# Fitting a helical minibinder to a YppE family protein

A site that mixes aromatic rings with charged and polar groups poses a double problem: a binder has to cover the oily surface without stranding charges that would otherwise sit in water. The target here, a YppE family protein from Neobacillus, offers such a site to a 64-residue minibinder. All structures and binding outcomes below come from computation, not measurement.

Target sequence: MDHSLPMMSEKLLSFNHFMLKKYEETKESGMEGDFFNEVKPFADSVKEINDSWRAAALDWIGRERPKNLHPNQIDTVHDHMEQLSVQAFYPQTSRKRFLDASKSIEYVLTVLLNHLNK

Starting binder: MSEKREILKIILKILRKAKKKGKGISKPTFDFVLNIVRKFSDSKENKKIAKEILKIAKELLKRN

Co-folded model of the target and the binder:
């Protein structure tokens, strides 16, 4: 057990904030990311935590049965994290869709962390 | 929608460039490409681009 659920959740929040900042830089510059040297290494780093987090979060929900936190929200965050970790480096990504996904990630992780910190 | 298609087109361009240079790709890079095409190919048009990406990625994996 190398990472706790609170630790992984906080790391994903940190990745979400980084991706949002990166996305704004990408949109401003109009320059595509360097796939092999920048995009893939970053996306791989996110995936490592994201996959472990999903498994742990689903297991925790099954045991604790928290109110107002559903497995579908975990799966949605997992999908958003995967997609945004690539999309943040490409100016072709819709601003509205990127920001909406980022806000959804922020909300679910904050709700989960509030449960975990009780 | 069209942004996922544009990202798939970028990946296709990158792999075509690697093929033209005679370069292969590693298994971890192939797996990364496979995951991306699975997640981004959510329409008929995107699935057509994804098939071409996988064709080239398989060729590049064999060179490695």
């Amino acid at each position: 057990m190398d990472h706790s659920l609170p630790m992984m959740s906080e790391k994903l929040l940190s990745f979400n904030h980084f991706m949002l900042k990166k996305y704004e830089e990408t949109k401003e510059s109009g320059m595509e990311g360097d796939f092999f040297n920048e995009v893939k290494p970053f996306a791989d780093s996110v995936k490592e935590i994201n996959d472990s987090w999903r498994a742990a979060a689903l297991d925790w929900i099954g045991r604790e049965r928290p109110k107002n936190l559903h497995p579908n929200q975990i799966d949605t965050v997992h999908d958003h994290m995967e997609q945004l970790s690539v999309q943040a480096f490409y100016p072709q990504t819709s601003r509205k869709r990127f920001l909406d996904a980022s806000k959804s990630i922020e909300y679910v992780l904050t709700v989960l962390l509030n449960h975990l910190n009780k | 929608m069209s942004e996922k298609r544009e990202i798939l087109k970028i990946i296709l361009k990158i792999l075509r460039k690697a093929k033209k240079k005679g370069k292969g790709i590693s298994k971890p890079t192939f797996d990364f490409v496979l995951n991306i095409v699975r997640k981004f190919s959510d329409s008929k048009e995107n699935k057509k681009i994804a098939k071409e990406i996988l064709k080239i990625a398989k060729e590049l994996l064999k060179r490695n």

Each design is made from, and compared with, the best one so far, called the reference.

## The aromatic patch and its surroundings

Ile14, in the binder's first helix, rests against target Phe35 and Phe36. Is the I14V variant predicted to bind more strongly or more weakly than the starting design?

More strongly, and it becomes the reference. Valine keeps both aromatic contacts while the binder shifts, giving up some packing elsewhere and gaining hydrogen bonds from its Glu6 to target Gln87 and Thr93. Removing one carbon may let the helix settle into a better position.

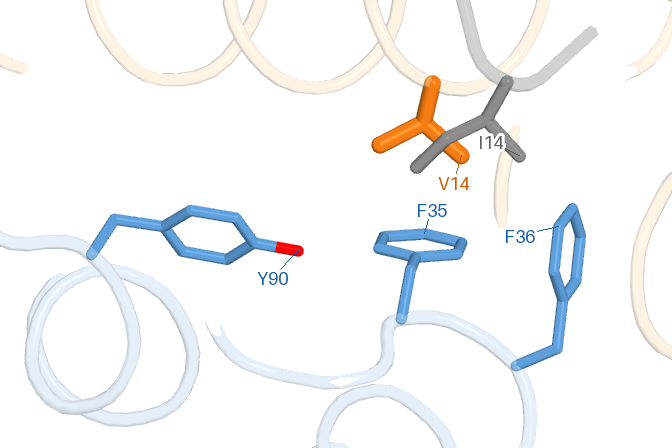
I14V beside target Phe35, Phe36 and Tyr90, with the old side chain gray, the new one orange and target residues blue. These views use one predicted model apiece and draw its polar contacts as dashes; a bond that most other predictions lack is treated as absent in the text.

Binder Lys4, in the first helix, grazes target Gln83, and the binder's loop residue Ile25 lies against target Phe36. With K4V/I25L, is predicted binding tightened or loosened?

Seemingly neither, so the reference stays. Both new residues keep their predecessors' contacts. Binder Asn35 and Lys39 gain hydrogen bonds to target Glu82 and His78 respectively, but binder Glu6 loses its own, so the changes may cancel.

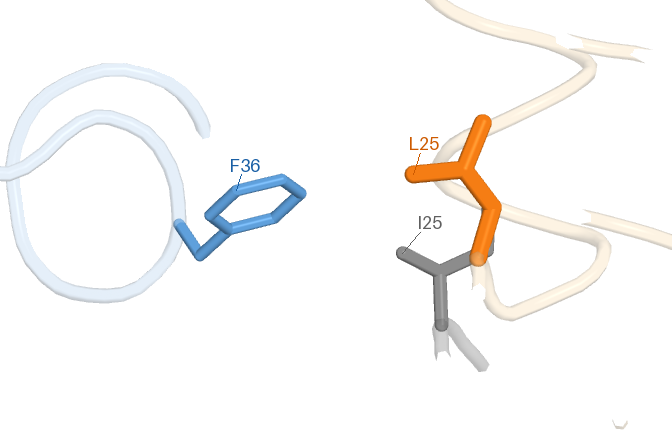
The I25L mutation next to target Phe36.

Phe32, in the binder's second helix, nestles among target Phe35, Lys40 and Ala43. Is any binding penalty expected from F32Y?

Yes, a large one, and the mutation is dropped. The complex cannot be modelled reliably, so any explanation is tentative: the added hydroxyl may lack room or a hydrogen-bonding partner.

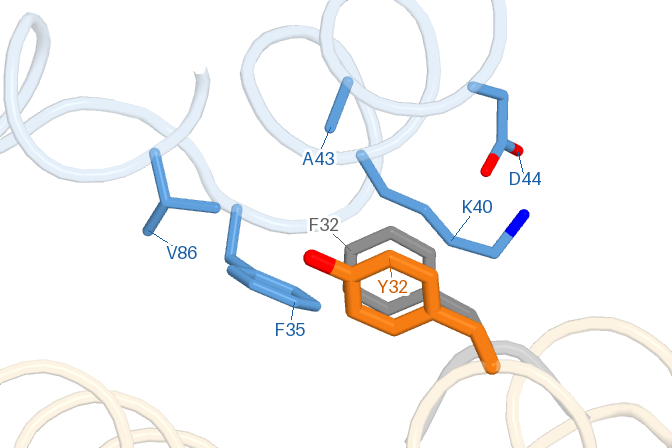
F32Y among target Phe35, Lys40, Ala43, Asp44 and Val86.

Binder Ile10, in the first helix, leans on target Tyr90. Does I10E weaken or strengthen predicted binding?

It weakens it greatly and is discarded. No dependable binding arrangement emerges. A carboxylate is probably a poor cover for an aromatic ring, especially with the target's acidic Glu32 nearby.

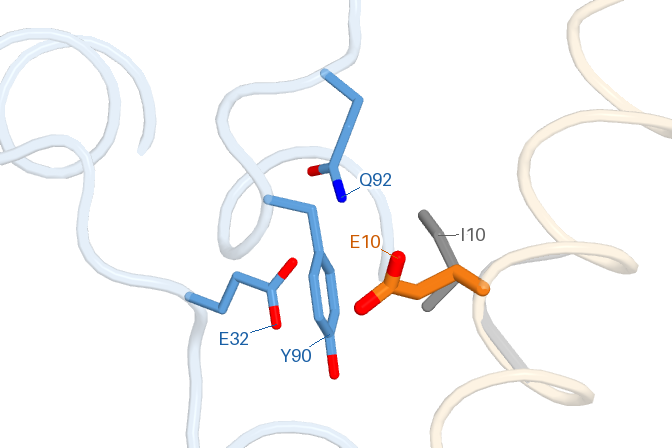
I10E laid onto the reference's pose, near target Glu32, Tyr90 and Gln92.

## The first helix and the neighboring ring

Binder Val14 touches target Phe35 and Phe36. Is the V14P variant modelled as a stronger or weaker binder than the reference?

Weaker, so valine stays. Proline still reaches both rings, but binder Glu6 loses its hydrogen bond to target Gln87, among other rearrangements. Proline has no backbone NH to donate and likely distorts the helix.

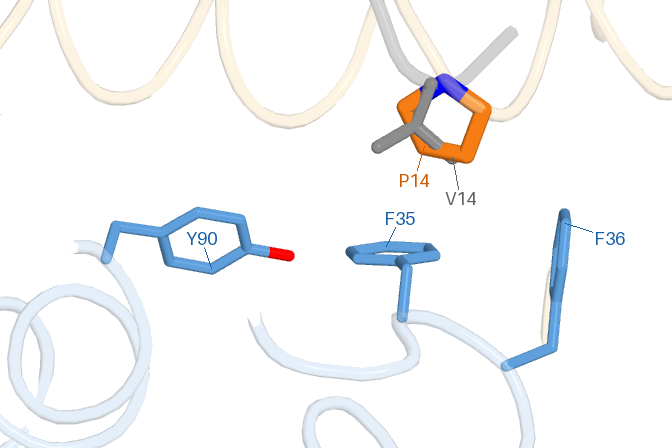
V14P beside target Phe35, Phe36 and Tyr90.

Binder Lys13, also in the first helix, forms a salt bridge with target Glu32. With K13R, is predicted binding tightened or loosened?

Loosened, by the look of it, and lysine is kept. Arginine preserves the bridge, while elsewhere binder Glu6 lets go of target Gln87 and binder Asn35 gains a hydrogen bond to target Glu82. These contacts do not clearly explain the decline.

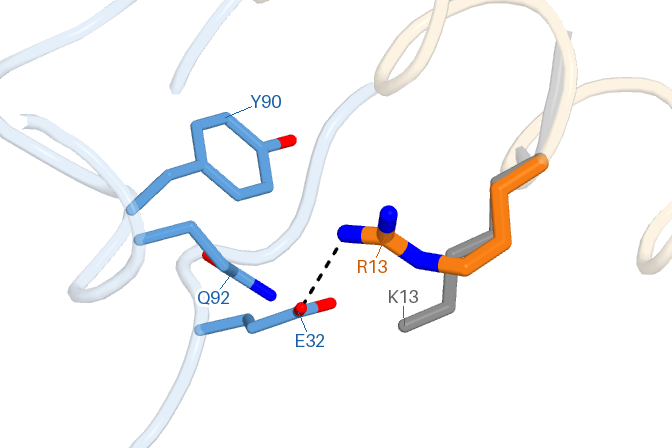
K13R near target Glu32, Tyr90 and Gln92.

At binder Val14, against target Phe35 and Phe36, is there a predicted binding penalty from V14M?

Yes, a heavy one, leaving the reference unchanged. The binder's placement becomes uncertain. Since valine outperforms both isoleucine and methionine, this spot seems to suit a compact side chain, provided it leaves the helix intact.

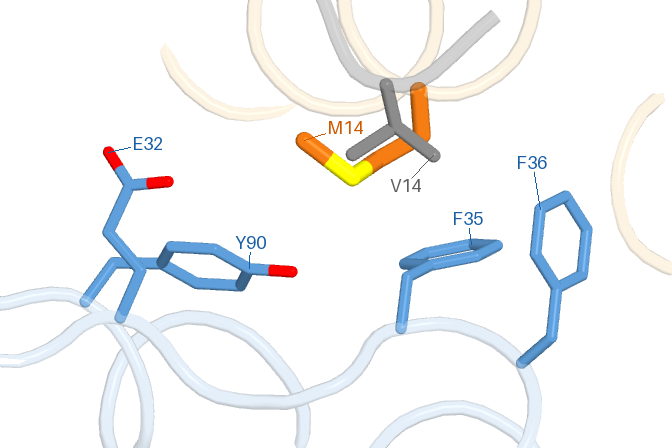
V14M with target Glu32, Phe35, Phe36 and Tyr90.

Binder Phe32 fills the space by target Phe35, Lys40 and Ala43. Is F32M expected to weaken or strengthen binding?

To weaken it sharply, so phenylalanine remains. No trustworthy model of the complex results. Taken with the tyrosine design, this suggests that neither greasiness nor aromaticity alone suffices: the site appears to want a flat, entirely nonpolar ring.

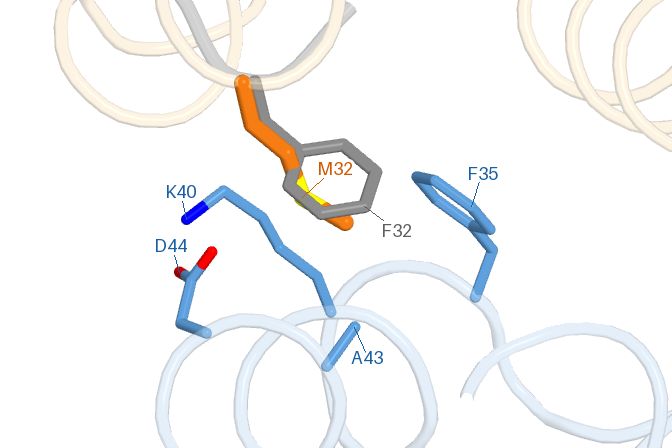
F32M among target Phe35, Lys40, Ala43 and Asp44.

Binder Ile7, in the first helix, lies against target Gln83 and Gln87. Is the I7Q variant a stronger or weaker predicted binder than the reference?

Much weaker, and it is set aside, with no reliable structure to inspect. Although those neighbors have polar tips, isoleucine probably uses their hydrocarbon stems, which another glutamine would cover poorly.

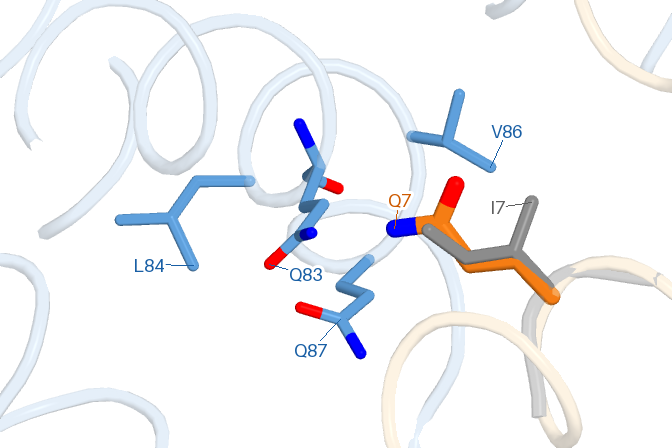
I7Q laid onto the reference's pose, near target Gln83, Leu84, Val86 and Gln87.

## Contacts along both helices

Pro28, early in the binder's second helix, only brushes target Lys40. With P28W, is computed binding tightened or loosened?

Loosened, apparently, so proline stays. How the variant sits is unclear. Tryptophan may be too bulky here, or proline may help set the start of the helix.

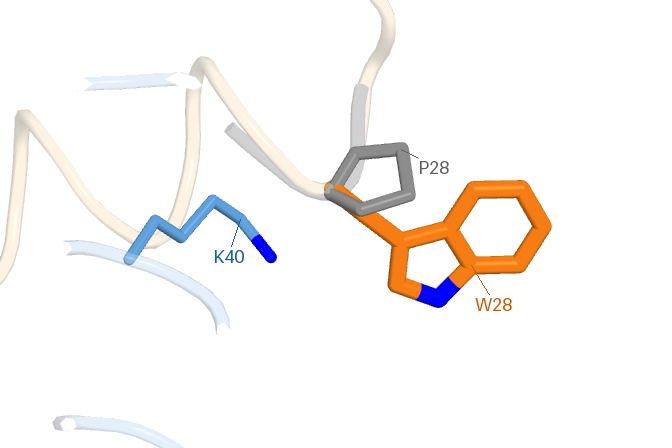
P28W next to target Lys40.

Back at binder Ile7, which contacts target Gln83 and Gln87, is any binding penalty predicted for I7S?

Yes, a severe one, and the mutation is not kept. Again the complex cannot be placed with confidence. Serine is small as well as polar, and likely removes most of the nonpolar contact.

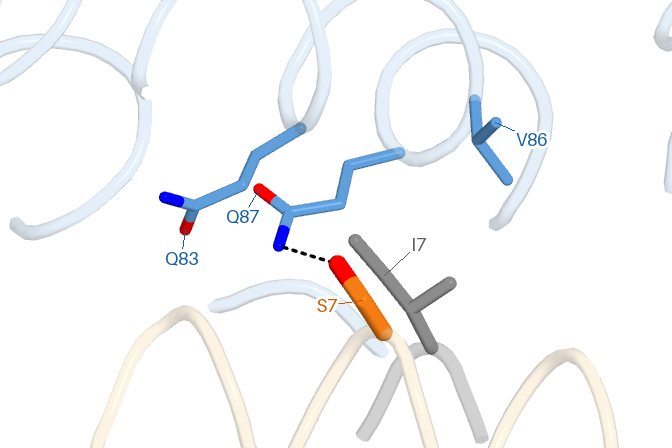
I7S near target Gln83, Val86 and Gln87.

Thr29, in the binder's second helix, touches target Phe36 and Lys40. Does T29E weaken or strengthen modelled binding?

It strengthens it greatly, making this design the reference. Glutamate keeps only the Phe36 contact. Farther off, binder Glu3 and Ile7 gain packing against target Gln87 and Val86 respectively, and the backbone of binder Met1 hydrogen-bonds to target Arg97. Attraction to target Lys40 or a steadier helix could contribute, but no salt bridge appears there and the contacts leave the size of the gain unexplained.

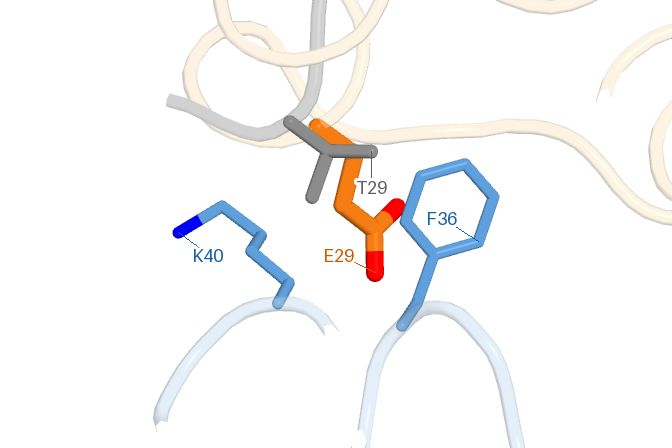
T29E beside target Phe36 and Lys40.

## The region around target Asp79, Gln87 and Arg97

Binder Glu3, in the first helix, rests on target Gln87 and pairs with target Arg97. Binder Lys39, in the second, pairs with target Glu82 but sits near the like charge of target Lys47. Is E3D/K39R predicted to bind more strongly or more weakly than the reference?

More strongly, and both mutations carry forward. Asp3 keeps glutamate's contacts and adds a hydrogen bond to target Gln87. Arg39 bridges target Asp79 and Glu82 and is no longer close to Lys47, though the bond from binder Met1 disappears. The shorter acid and the broader positive group both look well matched, but their contributions cannot be separated.

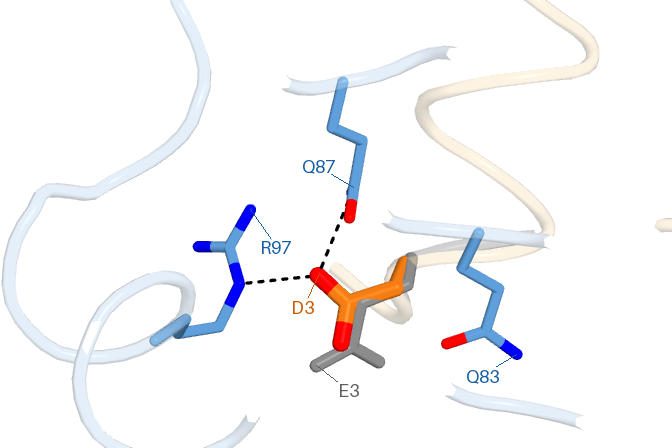
The E3D mutation near target Gln83, Gln87 and Arg97.

Binder Asp3 engages target Gln87 and Arg97, while binder Asn35, in the second helix, skims target Lys47 and Glu82. With D3Y/N35D, is predicted binding tightened or loosened?

Loosened, it seems, and neither is kept. Tyr3 turns to target Asp79, Gln83 and Glu82, abandoning the salt bridge, and Asp35 only grazes target Lys47. Binder Glu6 also loses target Thr93. The missing charge pair is a plausible cause, although either mutation could be responsible.

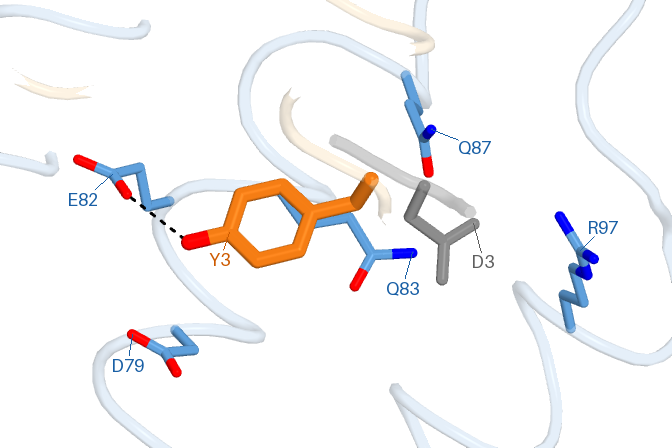
The D3Y mutation with target Asp79, Glu82, Gln83, Gln87 and Arg97.

Binder Ile7 now contacts target Gln83, Val86 and Gln87. Is a binding penalty expected from I7T?

Yes, so isoleucine stays. Threonine scarcely reaches target Val86 and Gln87, and binder Asp3 moves from target Gln87 toward Thr93 and Ser94. The loss is milder than with glutamine or serine, perhaps because threonine retains part of isoleucine's branched, nonpolar shape.

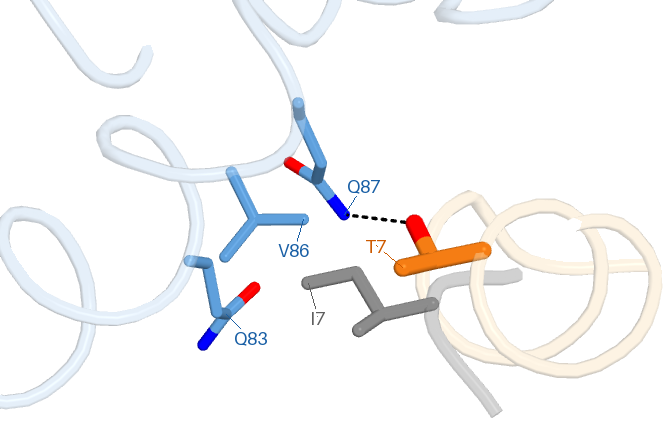
I7T near target Gln83, Val86 and Gln87.

Binder Lys4 makes only glancing contact with target Gln83. Does K4R weaken or strengthen predicted binding?

Neither; it holds steady, as does the reference. Arginine forms a salt bridge with target Asp79, but such a pair may gain little over contact with water, particularly as binder Arg39 already serves that acid in the reference.

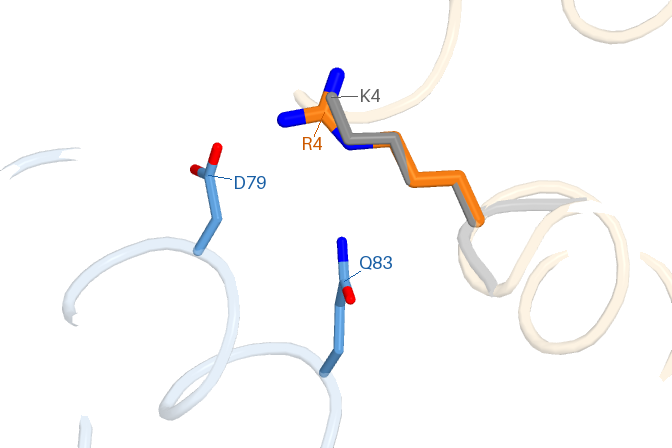
K4R near target Asp79 and Gln83.

## What this target wants from a binder

The best design overall carries E3D/I14V/T29E/K39R. It is predicted to bind far better than the start, with a confidently modelled interface.

Final binder: MSDKREILKIILKVLRKAKKKGKGISKPEFDFVLNIVRRFSDSKENKKIAKEILKIAKELLKRN

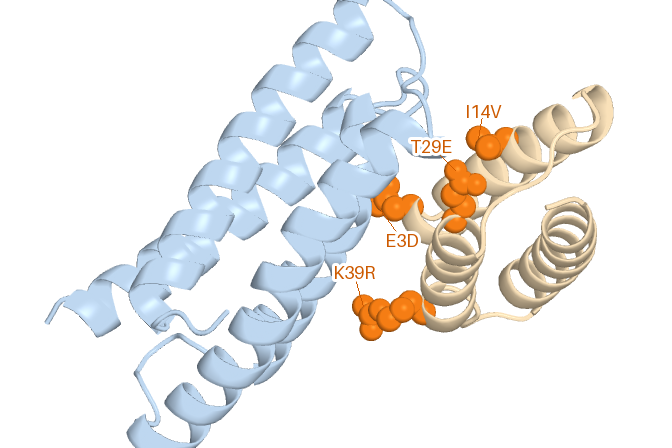
The whole final complex, with the target pale blue, the binder pale orange and side chains that differ from the start as orange spheres.

The predictions favor a closely fitted nonpolar center. Binder Phe32 sits against target Phe35, Lys40, Ala43 and Asp44, compact Val14 against target Phe35, Ile10 against target Tyr90 and Gln92, and Ile7 against target Gln83, Val86 and Gln87. Binder Ile11, Leu15, Ile25 and Val33 complete the cover over the two target phenylalanines.

Around that center, they favor glutamate at binder position 29, the largest single gain, and complementary charges: binder Asp3 and Glu6 toward target Arg97 and Gln87, binder Arg39 toward target Asp79 and Glu82, and binder Lys13 toward target Glu32. Asp3 and Arg39 are supported only as a pair, and binder position 4 seems tolerant.

The predictions argue against polar replacements at binder position 7, an acid at 10, arginine at 13, proline or methionine at 14, tryptophan at 28, and tyrosine or methionine at 32. An extra salt bridge does not by itself ensure better predicted binding.